The target is limonene-1,2-epoxide hydrolase from Chloroflexota, possibly a single domain of it: MSDAEAVVNAFMAEFDAEHPDPDKLAAYFTDDAIYNNMPVDMPAAEGIEAISAALQGISQMTSRGWEVIHSASVGDIVLNERVDRFEIGGASVDVEVCGVFELRDGKIHRWRDYFDMASFQKQMPGG

The starting design is a 65-residue minibinder: MSAYEKVRNNALEKAKRELRELKKDGSPEAKRKIPLVYAGYEFLFEMFFGGFDDEELEEIEEILK

Here is the predicted structure of the unmutated complex.
Amino acid sequence: MSDAEAVVNAFMAEFDAEHPDPDKLAAYFTDDAIYNNMPVDMPAAEGIEAISAALQGISQMTSRGWEVIHSASVGDIVLNERVDRFEIGGASVDVEVCGVFELRDGKIHRWRDYFDMASFQKQMPGG
Amino acid sequence: MSAYEKVRNNALEKAKRELRELKKDGSPEAKRKIPLVYAGYEFLFEMFFGGFDDEELEEIEEILK
């Protein structure tokens, strides 16, 4: 397992806590990092202030554990296949994700998540 | 009420309750947390529920006033 993979796996493991500390999560990122949820029509979180707000939102949902299925790396690029398990509004929601991470100097510089919105939406029919 | 609407309403009531509790607390720590907690729920709602609607935004603004 590469050093880059080890950093990303440590970040994923923070979500073993139901409400991980957003400040601890933010410490994994460079000051100029970019976080983007590719299927969602909303701007990428650019820079540590926007990322901290996004991480705050993620930590406000109850994590039911994020499970890494496969992980691979080439240099400072890490890819993982995972399931992000939440409780939202009293419902269990599982989001199947392929994540792409770029590391710089041992921190996450870029984070892109790709997931199937239709699969997620079926868990809350009528939306 | 659809499953979506039930989940959304539960999430909204939780968000409003937490913001009310911070506002009622009024300590310097609670005051610092309010903009962060609001931004967090704004992100959550954008991700899963299409954002807050105008009526919901007015309710939240009244809580935080």
């Amino acid at each position: 397992m590469s050093d880059a993979e080890a950093v990303v796996n440590a970040f994923m493991a923070e979500f073993d806590a139901e409400h991980p500390d957003p400040d601890k999560l933010a410490a994994y990122f460079t000051d100029d990092a970019i976080y983007n949820n590719m299927p969602v029509d909303m701007p990428a979180a650019e820079g540590i202030e926007a990322i901290s707000a996004a991480l705050q939102g993620i930590s406000q949902m109850t994590s039911r554990g994020w499970e890494v299925i496969h992980s691979a790396s080439v240099g400072d690029i890490v890819l993982n296949e995972r399931v992000d398990r939440f409780e939202i509004g009293g419902a269990s929601v599982d989001v199947e994700v392929c994540g792409v991470f770029e590391l710089r100097d041992g921190k996450i510089h870029r984070w892109r998540d790709y997931f199937d919105m239709a699969s997620f939406q079926k868990q809350m029919p009528g939306g | 009420m659809s499953a979506y609407e039930k989940v959304r309403n539960n999430a909204l009531e939780k968000a409003k309750r937490e913001l009310r509790e911070l506002k009622k607390d009024g300590s310097p720590e609670a005051k610092r947390k309010i903009p962060l907690v609001y931004a967090g729920y704004e992100f959550l709602f954008e991700m899963f529920f299409g954002g807050f609607d105008d009526e919901e935004l007015e309710e939240i603004e009244e809580i935080l006033k």

The binder's first helix lies against target I88, G89, A91 and the tail from M124 to G127. Its second meets target Q60 and a largely hydrophobic surface including Y35, M42, I58, M61, F115 and F120. All structures and binding effects here come from computer models, not measurements. Edits are made in the binder, always on the best design so far, called the parent.

Binder A11 grazes target G89, while F43 rests on target Y35, M42, A54, G57 and I58. How does A11→Q + F43→Q change predicted binding?

Result: It erodes binding in the model. Q11 reaches target I88 and hydrogen-bonds to the G89 backbone, but Q43 keeps only M42, and binder Y4 loses its backbone hydrogen bond to target P125. Removing the ring from a hydrophobic patch probably costs more than Q11 adds.

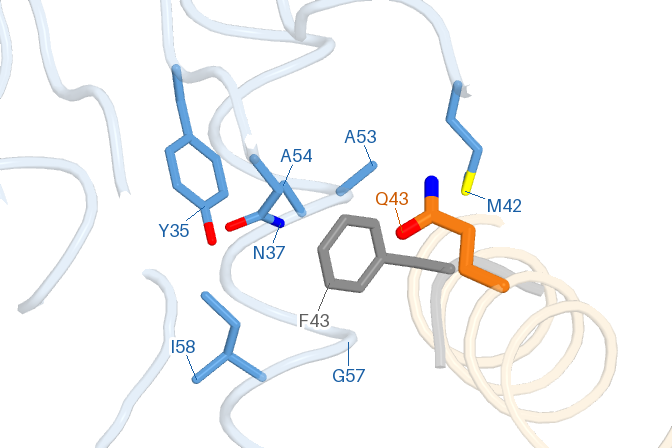
F43→Q among target Y35, M42, A54 and I58, with the old side chain gray, the new one orange and target residues blue. Throughout, dashed lines are the polar contacts of just the one model drawn; the description keeps to bonds found in a majority of the models.

Binder N10 touches target G89 and hydrogen-bonds to its backbone. Does N10→G impair predicted binding?

Result: Yes, binding is predicted to suffer, and no reliable pose emerges. Glycine offers no side-chain hydrogen bond and may also loosen the first helix.

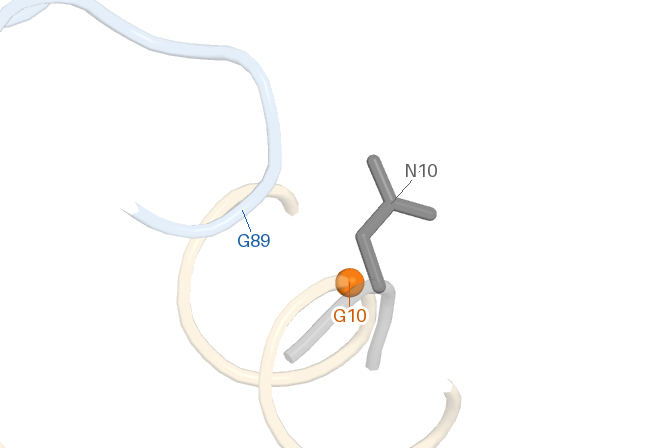
N10→G beside target G89.

Binder V7 nestles among target I88, G89, A91 and M124. Does V7→P hurt predicted binding?

Result: Yes, it hurts in the model. P7 keeps only G89 and A91, and binder A3 and Y4 lose contacts with the target's tail. Proline likely distorts the start of the helix.

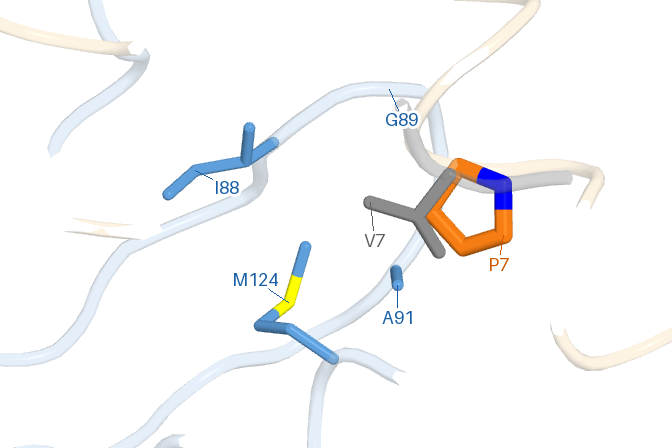
V7→P near target I88, G89, A91 and M124.

Binder L36 skims target Q56 and Q60, and M47 lies against target N37, M42 and F115. What does L36→F + M47→A do to predicted binding?

Result: It erodes predicted binding severely, leaving no dependable pose. Alanine may leave a hollow at 47, or the ring may crowd position 36; the effects cannot be separated.

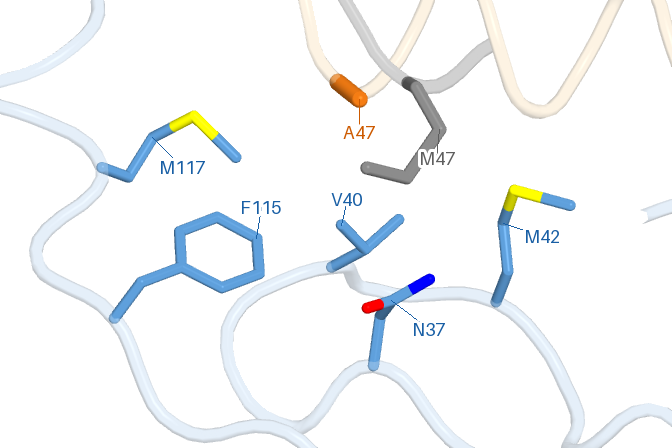
M47→A near target N37, V40, M42 and F115.

Binder V7 contacts target I88, G89, A91 and M124, and M47 contacts target N37, M42 and F115. Does V7→A + M47→L impair predicted binding?

Result: No, it improves binding in the model, and this design becomes the parent. A7 only brushes the same neighbors, L47 settles against target N37 and V40, and binder F48 gains target F86. Binder V37 loses a backbone hydrogen bond to target Q60. Smaller nonpolar side chains may seat the helices better, though neither edit is tested alone.

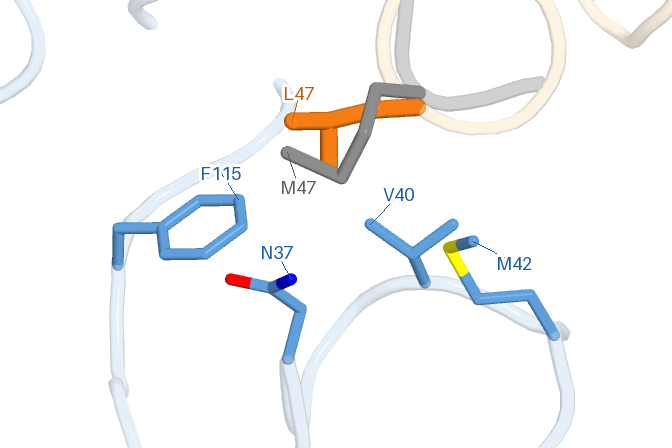
M47→L near target N37, V40, M42 and F115.

Binder A11 lightly touches target G89, and Y41 leans on target Q60. Does A11→E + Y41→F hurt predicted binding?

Result: Yes, modelled binding weakens. E11 meets target I88 and hydrogen-bonds to the G89 backbone, and F41 still touches Q60, but binder F48 loses target F86. A charge beside hydrophobic I88 may be costly, although the missing tyrosine hydroxyl could also matter.

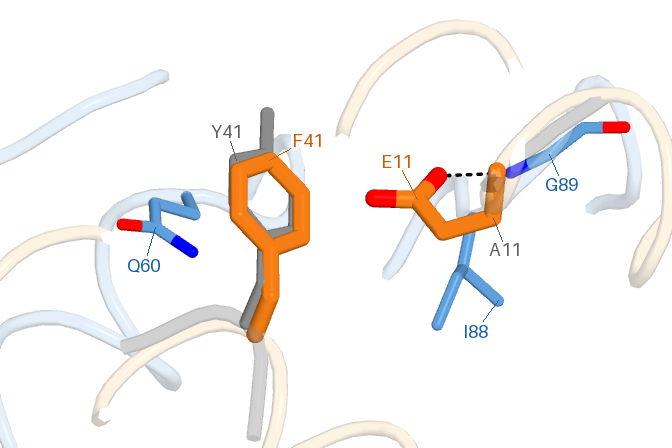
A11→E + Y41→F with target Q60, I88 and G89.

Binder Y4 lies along target M124, G126 and G127, with a backbone hydrogen bond to P125, while binder V37 grazes target Q56 and Q60. How does Y4→M + V37→L alter predicted binding?

Result: Predicted binding falls sharply. L37 presses on target Q60, but M4 touches just Q121 and M124, without the hydrogen bond, and binder F49 loses target M124. The flat tyrosine ring may be what holds the tail in place.

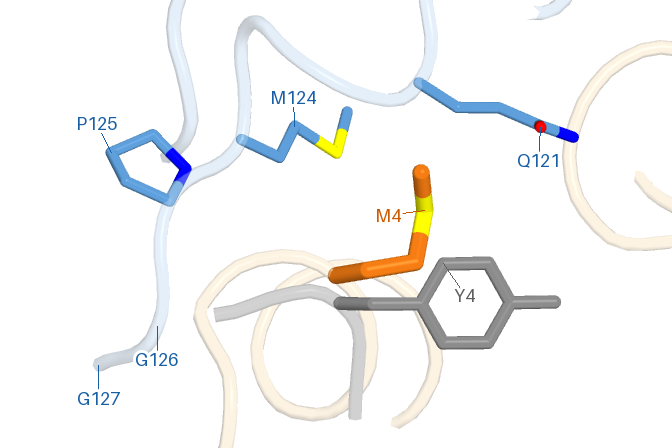
Y4→M near target Q121 and M124 to G127.

Binder A11 makes only slight contact with target G89. Does A11→M impair predicted binding?

Result: No, predicted binding improves greatly, and this is the new parent. M11 packs against target I88 and G89. Binder A3 gains target M124 and L44 gains G57, though F43 loses I58. A flexible nonpolar chain seems to fill the space beside I88 without the cost of burying a polar group.

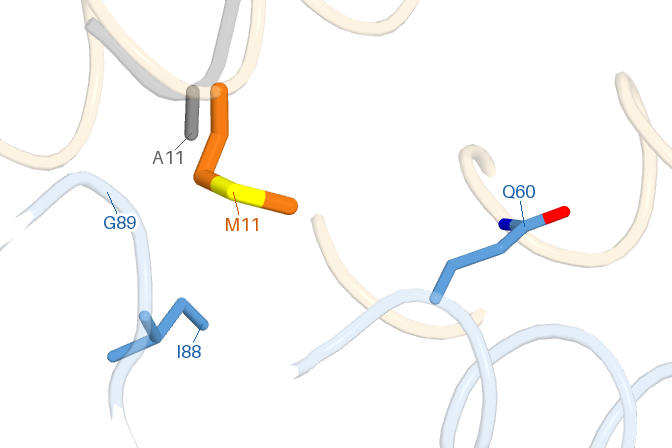
A11→M with target Q60, I88 and G89.

Binder V37 skims target Q56 and Q60, and L47 sits against target N37, V40 and M42. Does V37→G + L47→N hurt predicted binding?

Result: Yes, it hurts badly in the model. N47 hydrogen-bonds to target N37 and keeps M42 but loses V40, while binder F43 loses M42. The new bond probably cannot replace leucine's packing, and glycine may destabilize the second helix.

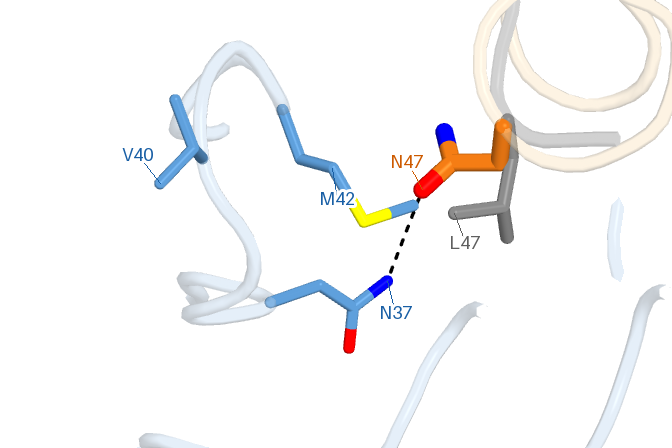
L47→N beside target N37, V40 and M42.

Binder S2 brushes target P125 and G126, and K6 brushes target G89. How does S2→T + K6→Q change predicted binding?

Result: It leaves predicted binding about as is, so the parent stays. T2 rests on target G126, and Q6 still only grazes G89. These peripheral positions appear to tolerate modest polar swaps.

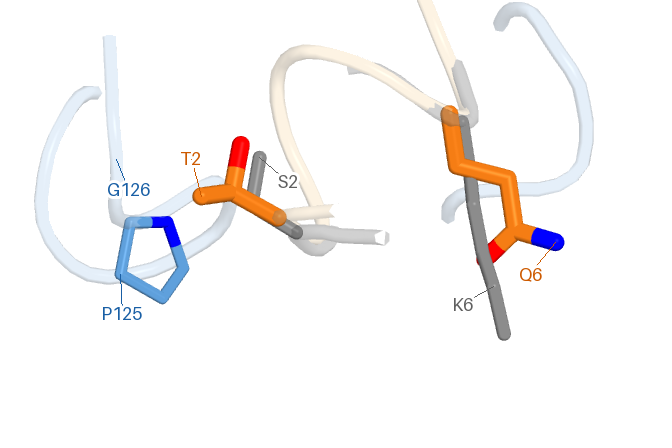
S2→T + K6→Q with target P125 and G126.

Binder K6 lies at the edge of target G89, and M11 covers target I88 and G89. Does K6→Q + M11→F impair predicted binding?

Result: Yes, modelled binding is heavily impaired. Q6 has no lasting contact, and F11 turns toward target Q60 and M61. Binder A3 comes off the tail, and Y4 loses its hydrogen bond. The rigid ring likely fits poorly where methionine lay and shifts the helix.

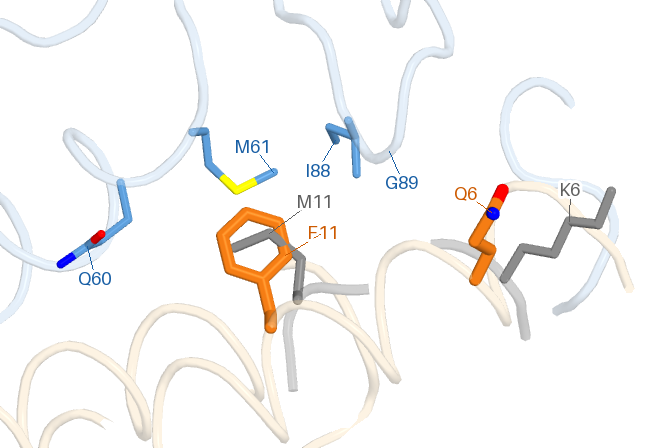
M11→F + K6→Q with target Q60, M61, I88 and G89.

Binder Y4 holds the target's tail, and G40 sits close to target A53, Q56, G57 and Q60 with little contact. Does Y4→L + G40→V hurt predicted binding?

Result: Yes, the predicted loss is large, and the model finds no convincing pose. Leucine lacks the ring, and valine may not fit where glycine faces the target helix. Either could be responsible.

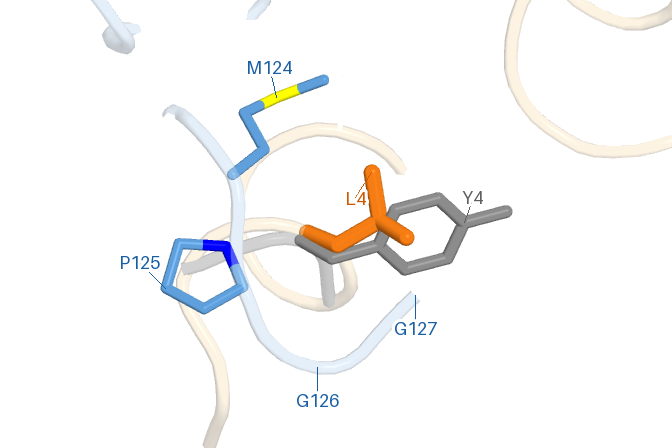
Y4→L, overlaid on the parent's pose, with target M124 to G127.

Binder K6 has just a glancing contact with target G89. What does K6→Q alone do to predicted binding?

Result: Predicted binding is essentially unchanged, and the parent stays. Q6 grazes G89 as lysine did. This points to M11→F as the cause of the loss when those edits were paired.

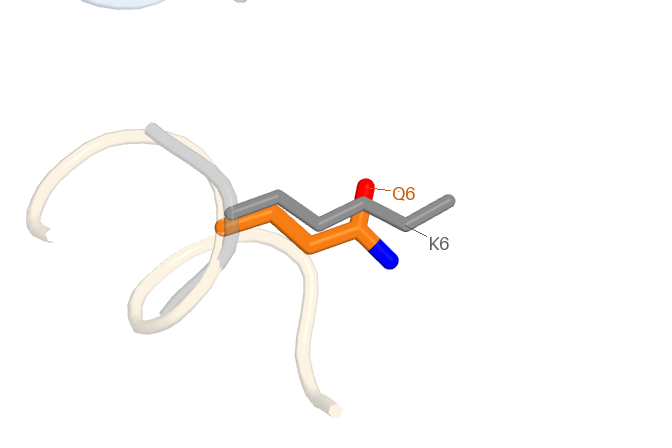
K6→Q, with no target residue near enough to draw.

Binder S2 skims target P125 and G126, and K6 skims target G89. Does S2→I + K6→N impair predicted binding?

Result: Yes, it is impaired in the model. I2 brushes only target P125, N6 still grazes G89, and binder Y4 loses its hydrogen bond. Serine and threonine can cap a helix whereas isoleucine cannot, and asparagine is a poor helix former, so the first helix may fray.

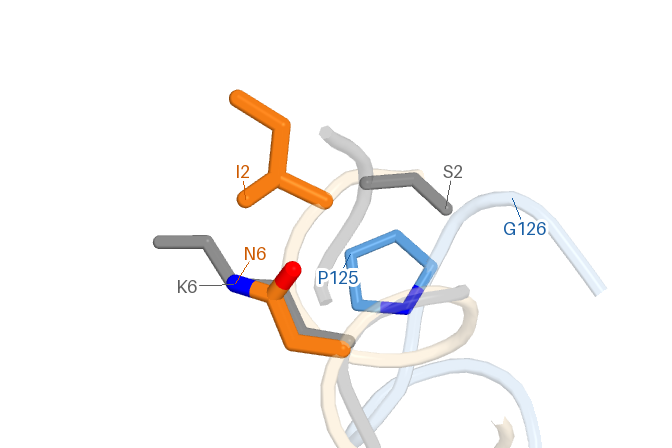
S2→I + K6→N with target P125 and G126.

Binder Y4 has a backbone hydrogen bond to target P125, and N10 bonds to the backbone of target G89. Does Y4→R + N10→K hurt predicted binding?

Result: Yes, binding is expected to weaken. R4 touches only target M124, K10 meets G89, and both hydrogen bonds vanish. Binder A3 also leaves the tail. Long, charged side chains seem poor substitutes at these closely fitted positions.

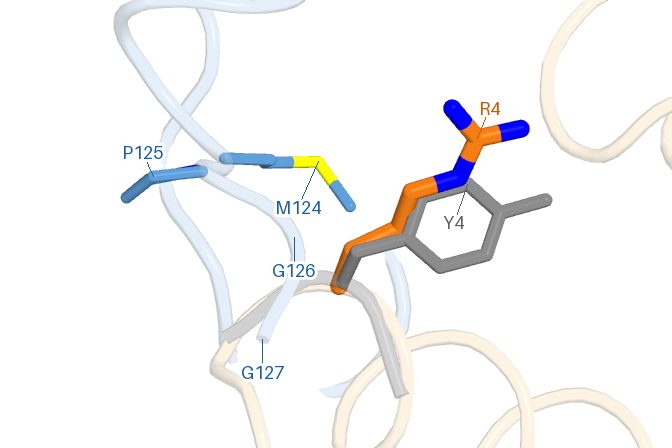
Y4→R near target M124 to G127.

Binder F49 rests on target I88 and M124. How does F49→W change predicted binding?

Result: It erodes predicted binding. W49 keeps the same partners, while binder A3 loses target M124 and S2 gains G126. The larger ring may nudge the tail, but the contacts offer little explanation.

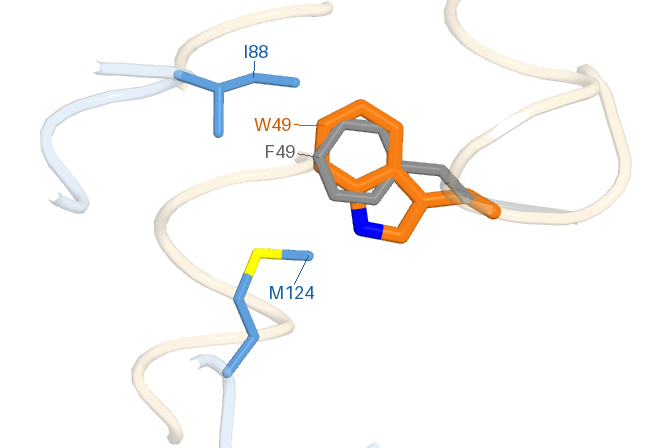
F49→W beside target I88 and M124.

Neither binder E18 nor Y38 makes lasting contact with the target. Does E18→D + Y38→F impair predicted binding?

Result: No, it improves binding in the model, and both edits are kept. D18 and F38 make no consistent target contact either, so the interface does not explain the gain. An effect on the binder's own fold is possible.

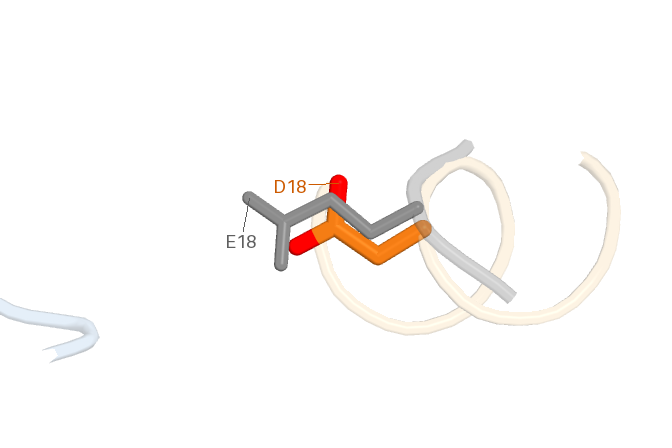
E18→D, with no target residue close enough to draw.

The best design overall carries V7→A + A11→M + E18→D + Y38→F + M47→L. It has a confidently modelled interface and is predicted to bind far better than the start: MSAYEKARNNMLEKAKRDLRELKKDGSPEAKRKIPLVFAGYEFLFELFFGGFDDEELEEIEEILK

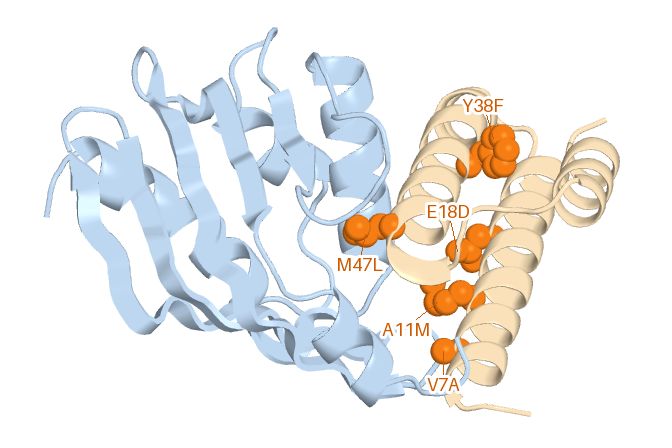
The final complex, with the target pale blue, the binder pale orange and side chains that differ from the start as orange spheres.

For this target, the predictions favor closely fitted nonpolar side chains supported by hydrogen bonds to the target's backbone. On the binder's first helix, they favor tyrosine at 4 along the target's tail, a small residue at 7, asparagine at 10 for target G89 and, most clearly, flexible methionine at 11 against target I88. On the second, they favor phenylalanine at 43 against target Y35 and M42, leucine at 47 beside target V40 and M42, and phenylalanine at 49 against target I88 and M124. Binder L44 and F48, never varied, cover target M61, with F48 also reaching F86, I88 and F120.

The predictions argue against proline at 7, glycine at 10 and bulkier rings at 11 or 49. Less certainly, since the edits came in pairs, they disfavor replacing Y4, enlarging G40, or putting polar groups at 11, 43 or 47, even where a new hydrogen bond forms. Binder positions 2 and 6 appear to accept conservative polar changes.